Designing a nanobody against a dTTP/UTP pyrophosphatase

A binder at this site must fit two kinds of surface at once: a helix face that mixes small alanines with charged and aromatic side chains, and a neighboring strand that offers backbone hydrogen bonds. Covering nonpolar surface releases water, but burying a polar group costs energy unless it finds a partner. The target is a dTTP/UTP pyrophosphatase from Bacillota. All structures and outcomes here are computed, and none has been measured.

Target sequence: MIILASKSPRRRQLLSMMGLDFIVQTADIDETMDKSQTPAHEVAAVSARKAEKIAWEHPDDVIVSADTIVVIDGKILGKPKDEEDAARMLRLLSGRTHTVYTGLTVHADGESKTQVVGTDVTFRELTDAEIAAYIETKEPMDKAGSYGIQGYGSMFVSHLDGDYFCVMGLPVCTLAGMLRSAGVEILGQI

Starting nanobody: QVQLVESGGGVVQPGRSLRLSCAASGSTSKLYGVGWYRQAPGKQRELVASINMRDGTKNYADSVKGRFTISRDNSKNTMYLQMNSLKPEDTAVYYCYARYIIERTGEGLHLKSYWGQGTQVTVSS

Co-folded model of the target and the binder:
Amino acid sequence: MIILASKSPRRRQLLSMMGLDFIVQTADIDETMDKSQTPAHEVAAVSARKAEKIAWEHPDDVIVSADTIVVIDGKILGKPKDEEDAARMLRLLSGRTHTVYTGLTVHADGESKTQVVGTDVTFRELTDAEIAAYIETKEPMDKAGSYGIQGYGSMFVSHLDGDYFCVMGLPVCTLAGMLRSAGVEILGQI
Amino acid sequence: QVQLVESGGGVVQPGRSLRLSCAASGSTSKLYGVGWYRQAPGKQRELVASINMRDGTKNYADSVKGRFTISRDNSKNTMYLQMNSLKPEDTAVYYCYARYIIERTGEGLHLKSYWGQGTQVTVSS
Repeated sequence: MIILASKSPRRRQLLSMMGLDFIVQTADIDETMDKSQTPAHEVAAVSARKAEKIAWEHPDDVIVSADTIVVIDGKILGKPKDEEDAARMLRLLSGRTHTVYTGLTVHADGESKTQVVGTDVTFRELTDAEIAAYIETKEPMDKAGSYGIQGYGSMFVSHLDGDYFCVMGLPVCTLAGMLRSAGVEILGQI
Repeated sequence: QVQLVESGGGVVQPGRSLRLSCAASGSTSKLYGVGWYRQAPGKQRELVASINMRDGTKNYADSVKGRFTISRDNSKNTMYLQMNSLKPEDTAVYYCYARYIIERTGEGLHLKSYWGQGTQVTVSS
């Protein structure tokens, strides 16, 4: 049995696109990150904790988990506290390249392996009017970095260097390799 | 290579107590978590209790909560399951389980689990 240990509708959609049958099962975990560690290190640790929480109840199942963060200036951007904070984050990203990291964990056969995929995302210059209009849609208010690449925020992205699906939250190319290494058949191949 | 050895199983009357022990040897890796599972004949293996080594959080199956206590003595590299108020439904083979960090390369994390061979607990009315 394959279990997706994520609440994310987009991760569910992406895993389904791989042609896999799975169930969704999650549990609350402590997602607190240690600021003395790199963002990449911590996104891996959170992804691993999500998979581990499920693996203890399902030690014989295949478990997929992920965690995704937005990083600029070596700092993680979380969800905005309010509209002023959302505007601050969007101005910070405006005309710059930031990095999205997704930690990706596969548990199988008593082993758990985590990889981190990074993708550089470049915003064009944003105007104050655009930022205000985007915030009025409310799309940024529940998203790390105050934007979503698959919504209105897609119009801010001028360049990607890496994996688009990493930015969406599930790097399916890397995941396919990890699942095949764990004996899961992908496109009829082991 | 990690080896886990359980002890302390046996036959007891309902309402009595047992203490299971699990000694770990051969490990040079950091411990990620420990736990006890059990399997009754014809049933699936179920988690009984666990300790998360990151924050010390303990978890218990609903069927044993309030009766069983998991603990660990770091100085002896040994974990325990104190089983009080035993019921016939607790009859099973009990397995020690440990999960270790095998490798940490950059940001990546590799965990591996190990099982003990099991110790029989029989609660006979």

Numbering runs sequentially along each chain and follows no antibody scheme. Every substitution is in the binder. Each trial is compared with the reference, the best design so far, which is initially the starting nanobody.

Trial 1. G35T+G106S replaces two glycines: Gly35 in CDR1 grazes target Trp56, and Gly106 in CDR3 grazes target His41. Predicted affinity falls sharply. No reliable binding arrangement emerges. Either added side chain might crowd its surroundings or restrict the backbone, and this pair cannot tell us which matters.

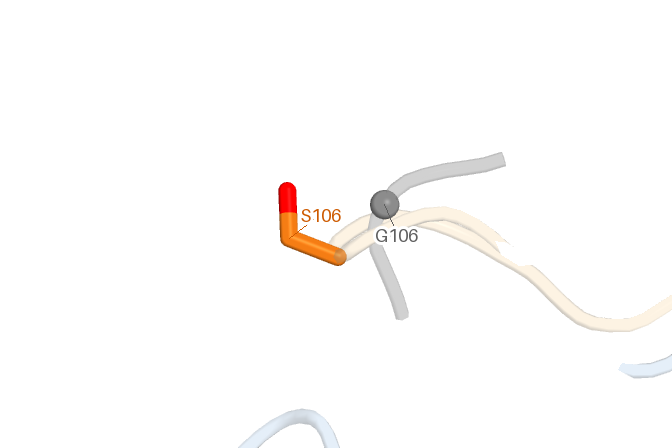
G106S, in the close-up colors of gray for the old side chain, orange for the new and blue for target residues, none of which is near enough to draw here. Each close-up shows one of several predicted models, with close polar atoms joined by dashes; the text follows the consensus of the predictions, so the two can differ.

Trial 2. R99Y changes a CDR3 arginine that forms a salt bridge with target Glu52 and hydrogen-bonds to target His107 and the Gly110 backbone. The variant is expected to be a weaker binder. Tyrosine still lies against Glu52 but makes none of those polar links, and binder Leu111 also loses Glu52. A neutral ring seems a poor replacement for a positive charge beside this carboxylate.

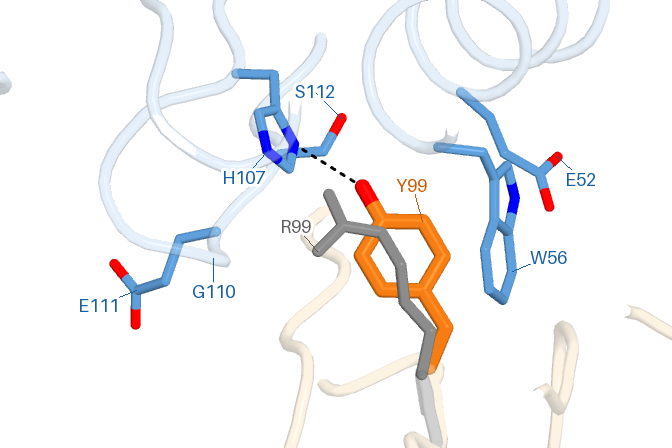
R99Y with target Glu52, Trp56, His107 and Gly110.

Trial 3. G35S alters only the CDR1 glycine at the edge of target Trp56. This is predicted to destabilize the complex severely, and the binder again has no dependable placement. Since even serine is poorly tolerated, the position probably lacks room for a side chain or needs glycine's backbone freedom. Position 35 could therefore account for trial 1 by itself.

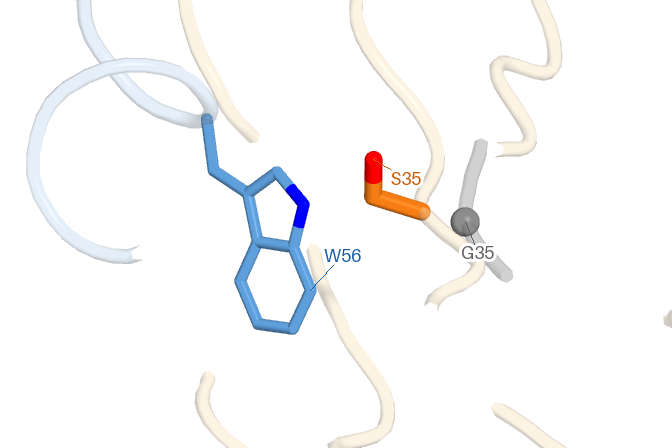
G35S beside target Trp56.

Trial 4. R104F replaces a CDR3 arginine that rests against target His41 and hydrogen-bonds to it. Predicted affinity rises, and the variant becomes the reference. Phenylalanine gives up the hydrogen bond but covers both His41 and Ala45. Binder Leu109 gains target Ala48, while binder Glu107 leaves target Ala40. A flat ring likely suits this alanine-rich helix face better than a flexible, charged chain.

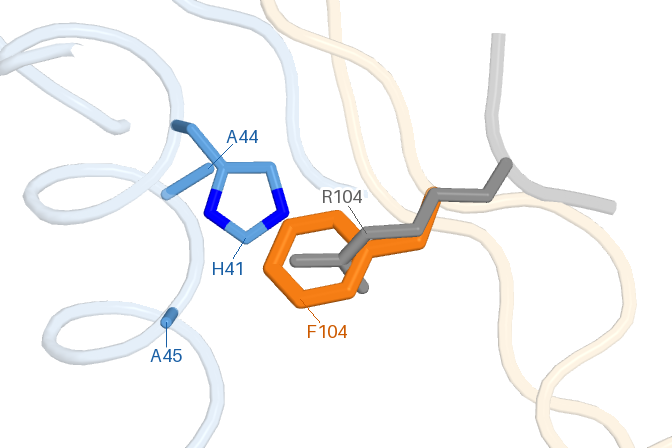
R104F with target His41, Ala44 and Ala45.

Trial 5. F104H exchanges the ring covering target His41 and Ala45 for a smaller, polar one. Predicted affinity is essentially unchanged, so Phe104 stays. Histidine keeps both contacts and adds hydrogen bonds to the side chain and backbone of His41. Ring coverage appears to be the useful feature, with the new bonds perhaps only repaying the cost of shedding water.

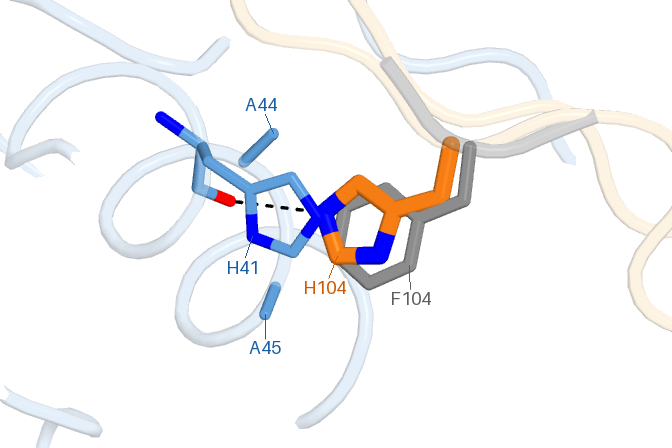
F104H with target His41, Ala44 and Ala45.

Trial 6. N52D places a negative charge in CDR2, where the asparagine has no lasting contact with the target. The result is expected to be a stronger binder, and Asp52 is carried forward. The aspartate has no lasting contact either, and hydrogen bonds from binder Arg99 to target His107 and from binder Ser113 to target Gly110 are lost. The contacts do not explain this gain.

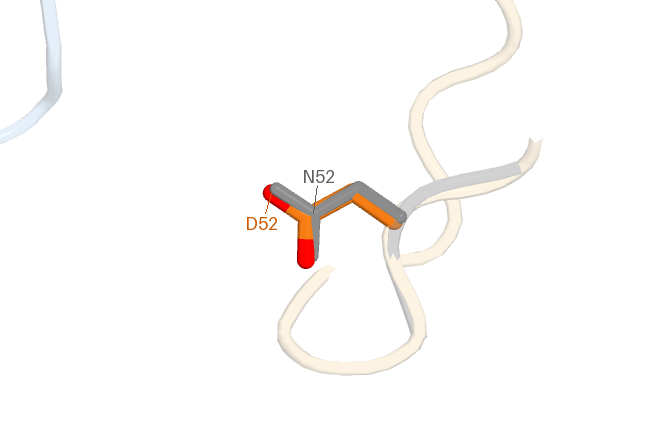
N52D, with no target residue near enough to draw.

Trial 7. Y32D+F104L changes CDR1 Tyr32, which leans on target Glu52, and the ring over target His41 and Ala45. Together they are predicted to destabilize the complex greatly. Asp32 makes no steady contact, Leu104 keeps only His41, and binder Arg54 loses its salt bridge to target Asp30, although binder Gly106 gains a backbone bond to His41. Repulsion from Glu52 and poorer helix coverage are both plausible, but the pair does not separate them.

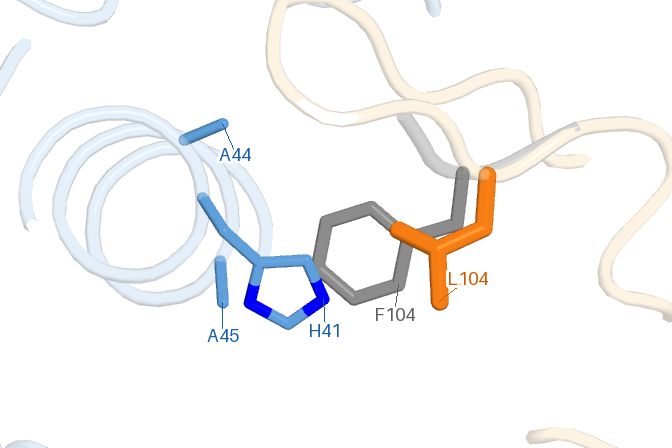
F104L with target His41, Ala44 and Ala45.

Trial 8. In N59F+L109G, CDR2 Asn59 only brushes target Lys53, while CDR3 Leu109 contacts target Ala48 and pairs its backbone with target Thr114. Predicted affinity falls steeply. Phe59 finds no regular partner, and Gly109 keeps the backbone bond but loses Ala48. Removing leucine may leave a gap and loosen the loop, though a cost from Phe59 cannot be excluded.

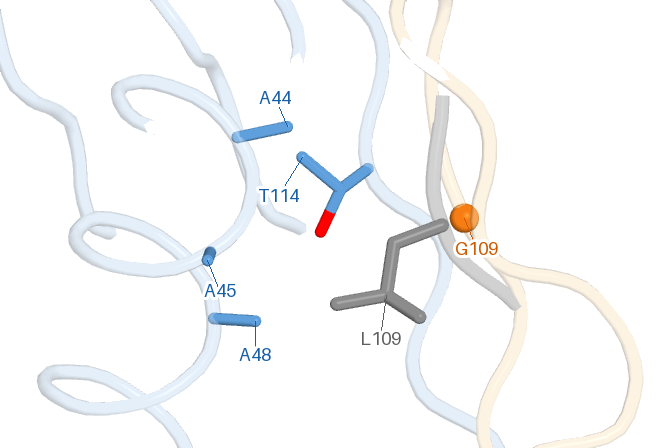
L109G with target Ala44, Ala45, Ala48 and Thr114.

Trial 9. R54Y+E107Y replaces two charged residues. Arg54 in CDR2 forms a salt bridge with target Asp30 but lies against the like-charged target Arg49, and Glu107 in CDR3 pairs its backbone with target Val116. The combination is predicted to stabilize the complex and becomes the reference. Tyr54 keeps the Arg49 contact without the repulsion or the salt bridge, and Tyr107 adds target Ala40 while retaining the backbone bond. Binder Asp52 now forms a salt bridge with target Lys53 and a hydrogen bond to Trp56, and binder Arg99 bonds to the target Glu52 backbone. Charge relief and added packing may both help, but neither substitution is tested alone.

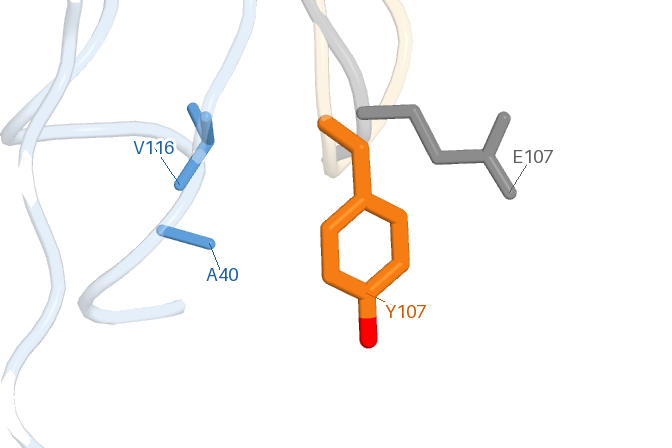
E107Y with target Ala40 and Val116.

Trial 10. K112L changes the CDR3 lysine lying against target Glu111. A weaker binder is expected. Leucine keeps that contact, but binder Asp52 loses its hydrogen bond to target Trp56, and binder Arg99 loses Trp56 and its bond to the target Glu52 backbone. A positive charge probably suits this acidic neighbor, even without a defined salt bridge.

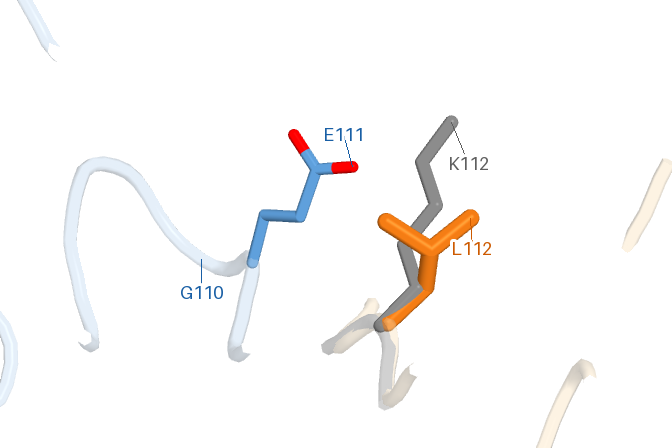
K112L with target Gly110 and Glu111.

Trial 11. L111D alters the CDR3 leucine that touches target Glu52 and Ser112 and pairs with the Ser112 backbone. Predicted affinity falls heavily, and no credible complex is modelled. Aspartate would remove nonpolar packing and put a carboxylate near Glu52, a likely source of repulsion.

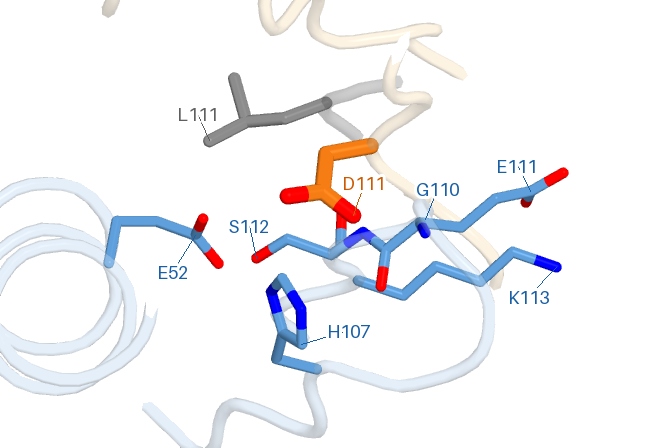
L111D laid onto the earlier design's pose, with target Glu52, His107, Glu111 and Ser112.

Trial 12. T57I+G106L enlarges CDR2 Thr57, which skims target Lys53, and CDR3 Gly106, which skims target Ala40 and His41. Predicted affinity holds about level, and neither is kept. Ile57 has no consistent contact, Leu106 only grazes target Thr38 and Ala40, and binder Tyr107 loses Ala40. Both positions seem peripheral, and the tolerance for leucine at 106 further implicates position 35 in trial 1.

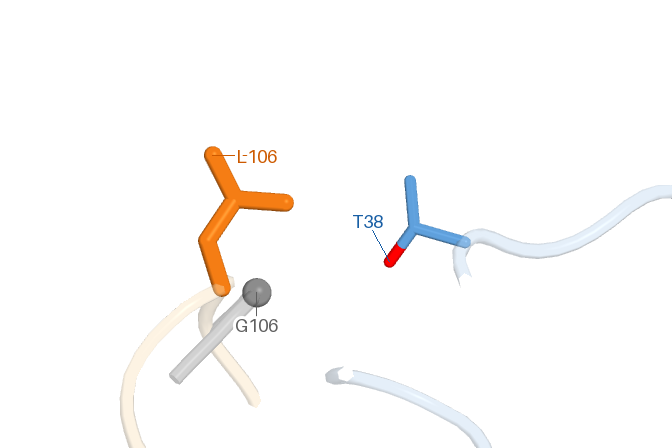
G106L beside target Thr38.

Trial 13. Y97L replaces a tyrosine at the base of CDR3 that rests on target Trp56. The variant is expected to bind about as well, and Tyr97 remains. Leucine also reaches Trp56, although binder Arg99 loses its bond to the target Glu52 backbone. Nonpolar contact appears sufficient here, with or without a ring.

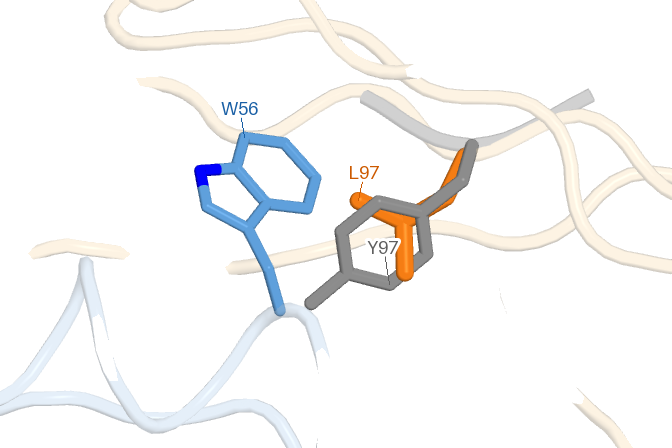
Y97L beside target Trp56.

Trial 14. L111Y puts an aromatic ring in place of the leucine between target Glu52 and Ser112. A much weaker binder is predicted. Tyrosine keeps the Ser112 contacts but loses Glu52. Binder Asp52 loses its bond to target Trp56 and approaches the like-charged target Glu52, while binder Phe104 loses target Ala45. The bulkier ring probably shifts the binder; with trial 11, this suggests that both size and nonpolar character matter.

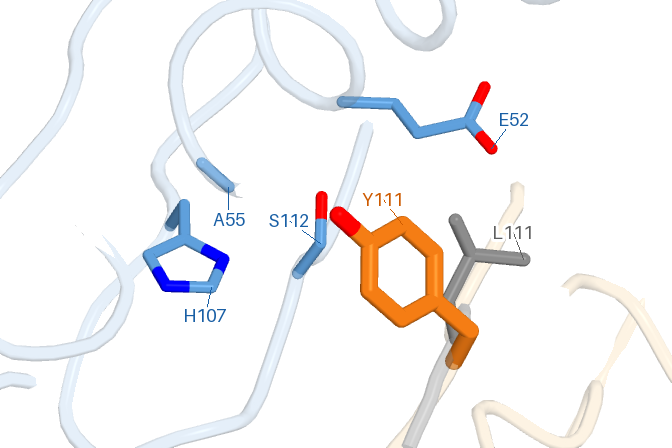
L111Y with target Glu52, Ala55, His107 and Ser112.

Trial 15. D52Y replaces the CDR2 aspartate that now pairs with target Lys53 and hydrogen-bonds to target Trp56. The substitution is predicted to destabilize the complex. Tyrosine makes no sustained contact, and binder Arg99 trades Trp56 and the target Glu52 backbone for target His107 and Gly110. Since aspartate also outperforms asparagine, negative charge seems useful here.

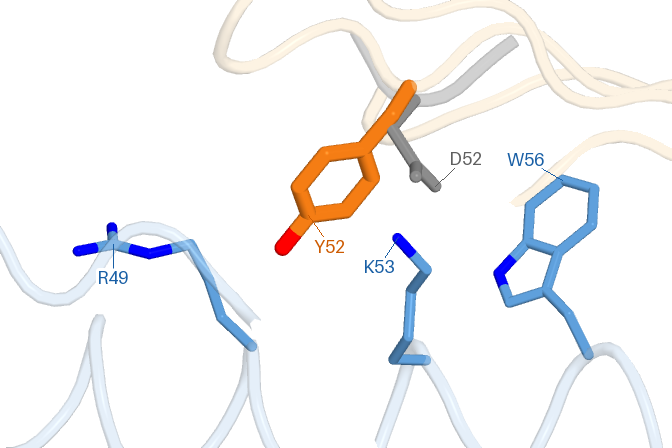
D52Y with target Arg49, Lys53 and Trp56.

Trial 16. V34L lengthens a CDR1 valine that makes only glancing contact with target Trp56. Predicted affinity hardly moves, and the reference stands. Leucine's contact is just as marginal, so it presumably adds little to the interface.

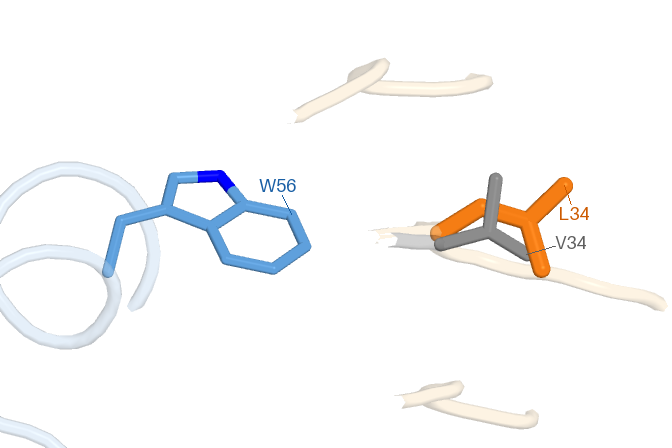
V34L beside target Trp56.

The best design overall is the one from trial 9, carrying N52D+R54Y+R104F+E107Y. It is expected to be a much stronger binder than the starting nanobody, and its interface is modelled with confidence.

Final nanobody: QVQLVESGGGVVQPGRSLRLSCAASGSTSKLYGVGWYRQAPGKQRELVASIDMYDGTKNYADSVKGRFTISRDNSKNTMYLQMNSLKPEDTAVYYCYARYIIEFTGYGLHLKSYWGQGTQVTVSS

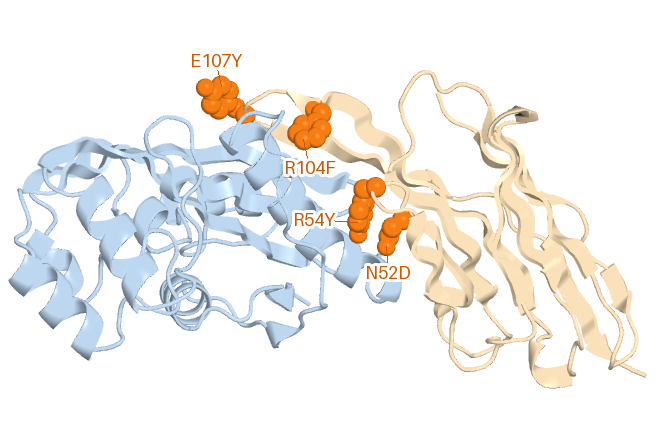
The whole final complex, with the target in pale blue, the binder in pale orange and side chains that differ from the start as orange spheres.

What does this target want from a binder? The predictions favor nonpolar cover around target Trp56, supplied by binder Tyr37, Leu47, Ser50 and either tyrosine or leucine at 97. They favor complementary charges: binder Arg99 at target Glu52, Asp52 at target Lys53, and Lys112 near target Glu111. Binder position 104 does best with a ring, phenylalanine or histidine, over target His41 and Ala45, and position 111 with leucine. Binder residues 107, 109, 111 and 113 pair their backbones with target Val116, Thr114, Ser112 and Gly110.

Tyrosines at binder 54 and 107, against target Arg49 and Ala40, are favored as a pair. Binder Tyr32 and Leu109 are prudent to keep, though each was changed only alongside another residue. The predictions argue against adding a side chain at binder Gly35, placing an acid or a bulky ring at 111, and removing the charges at 52, 99 or 112.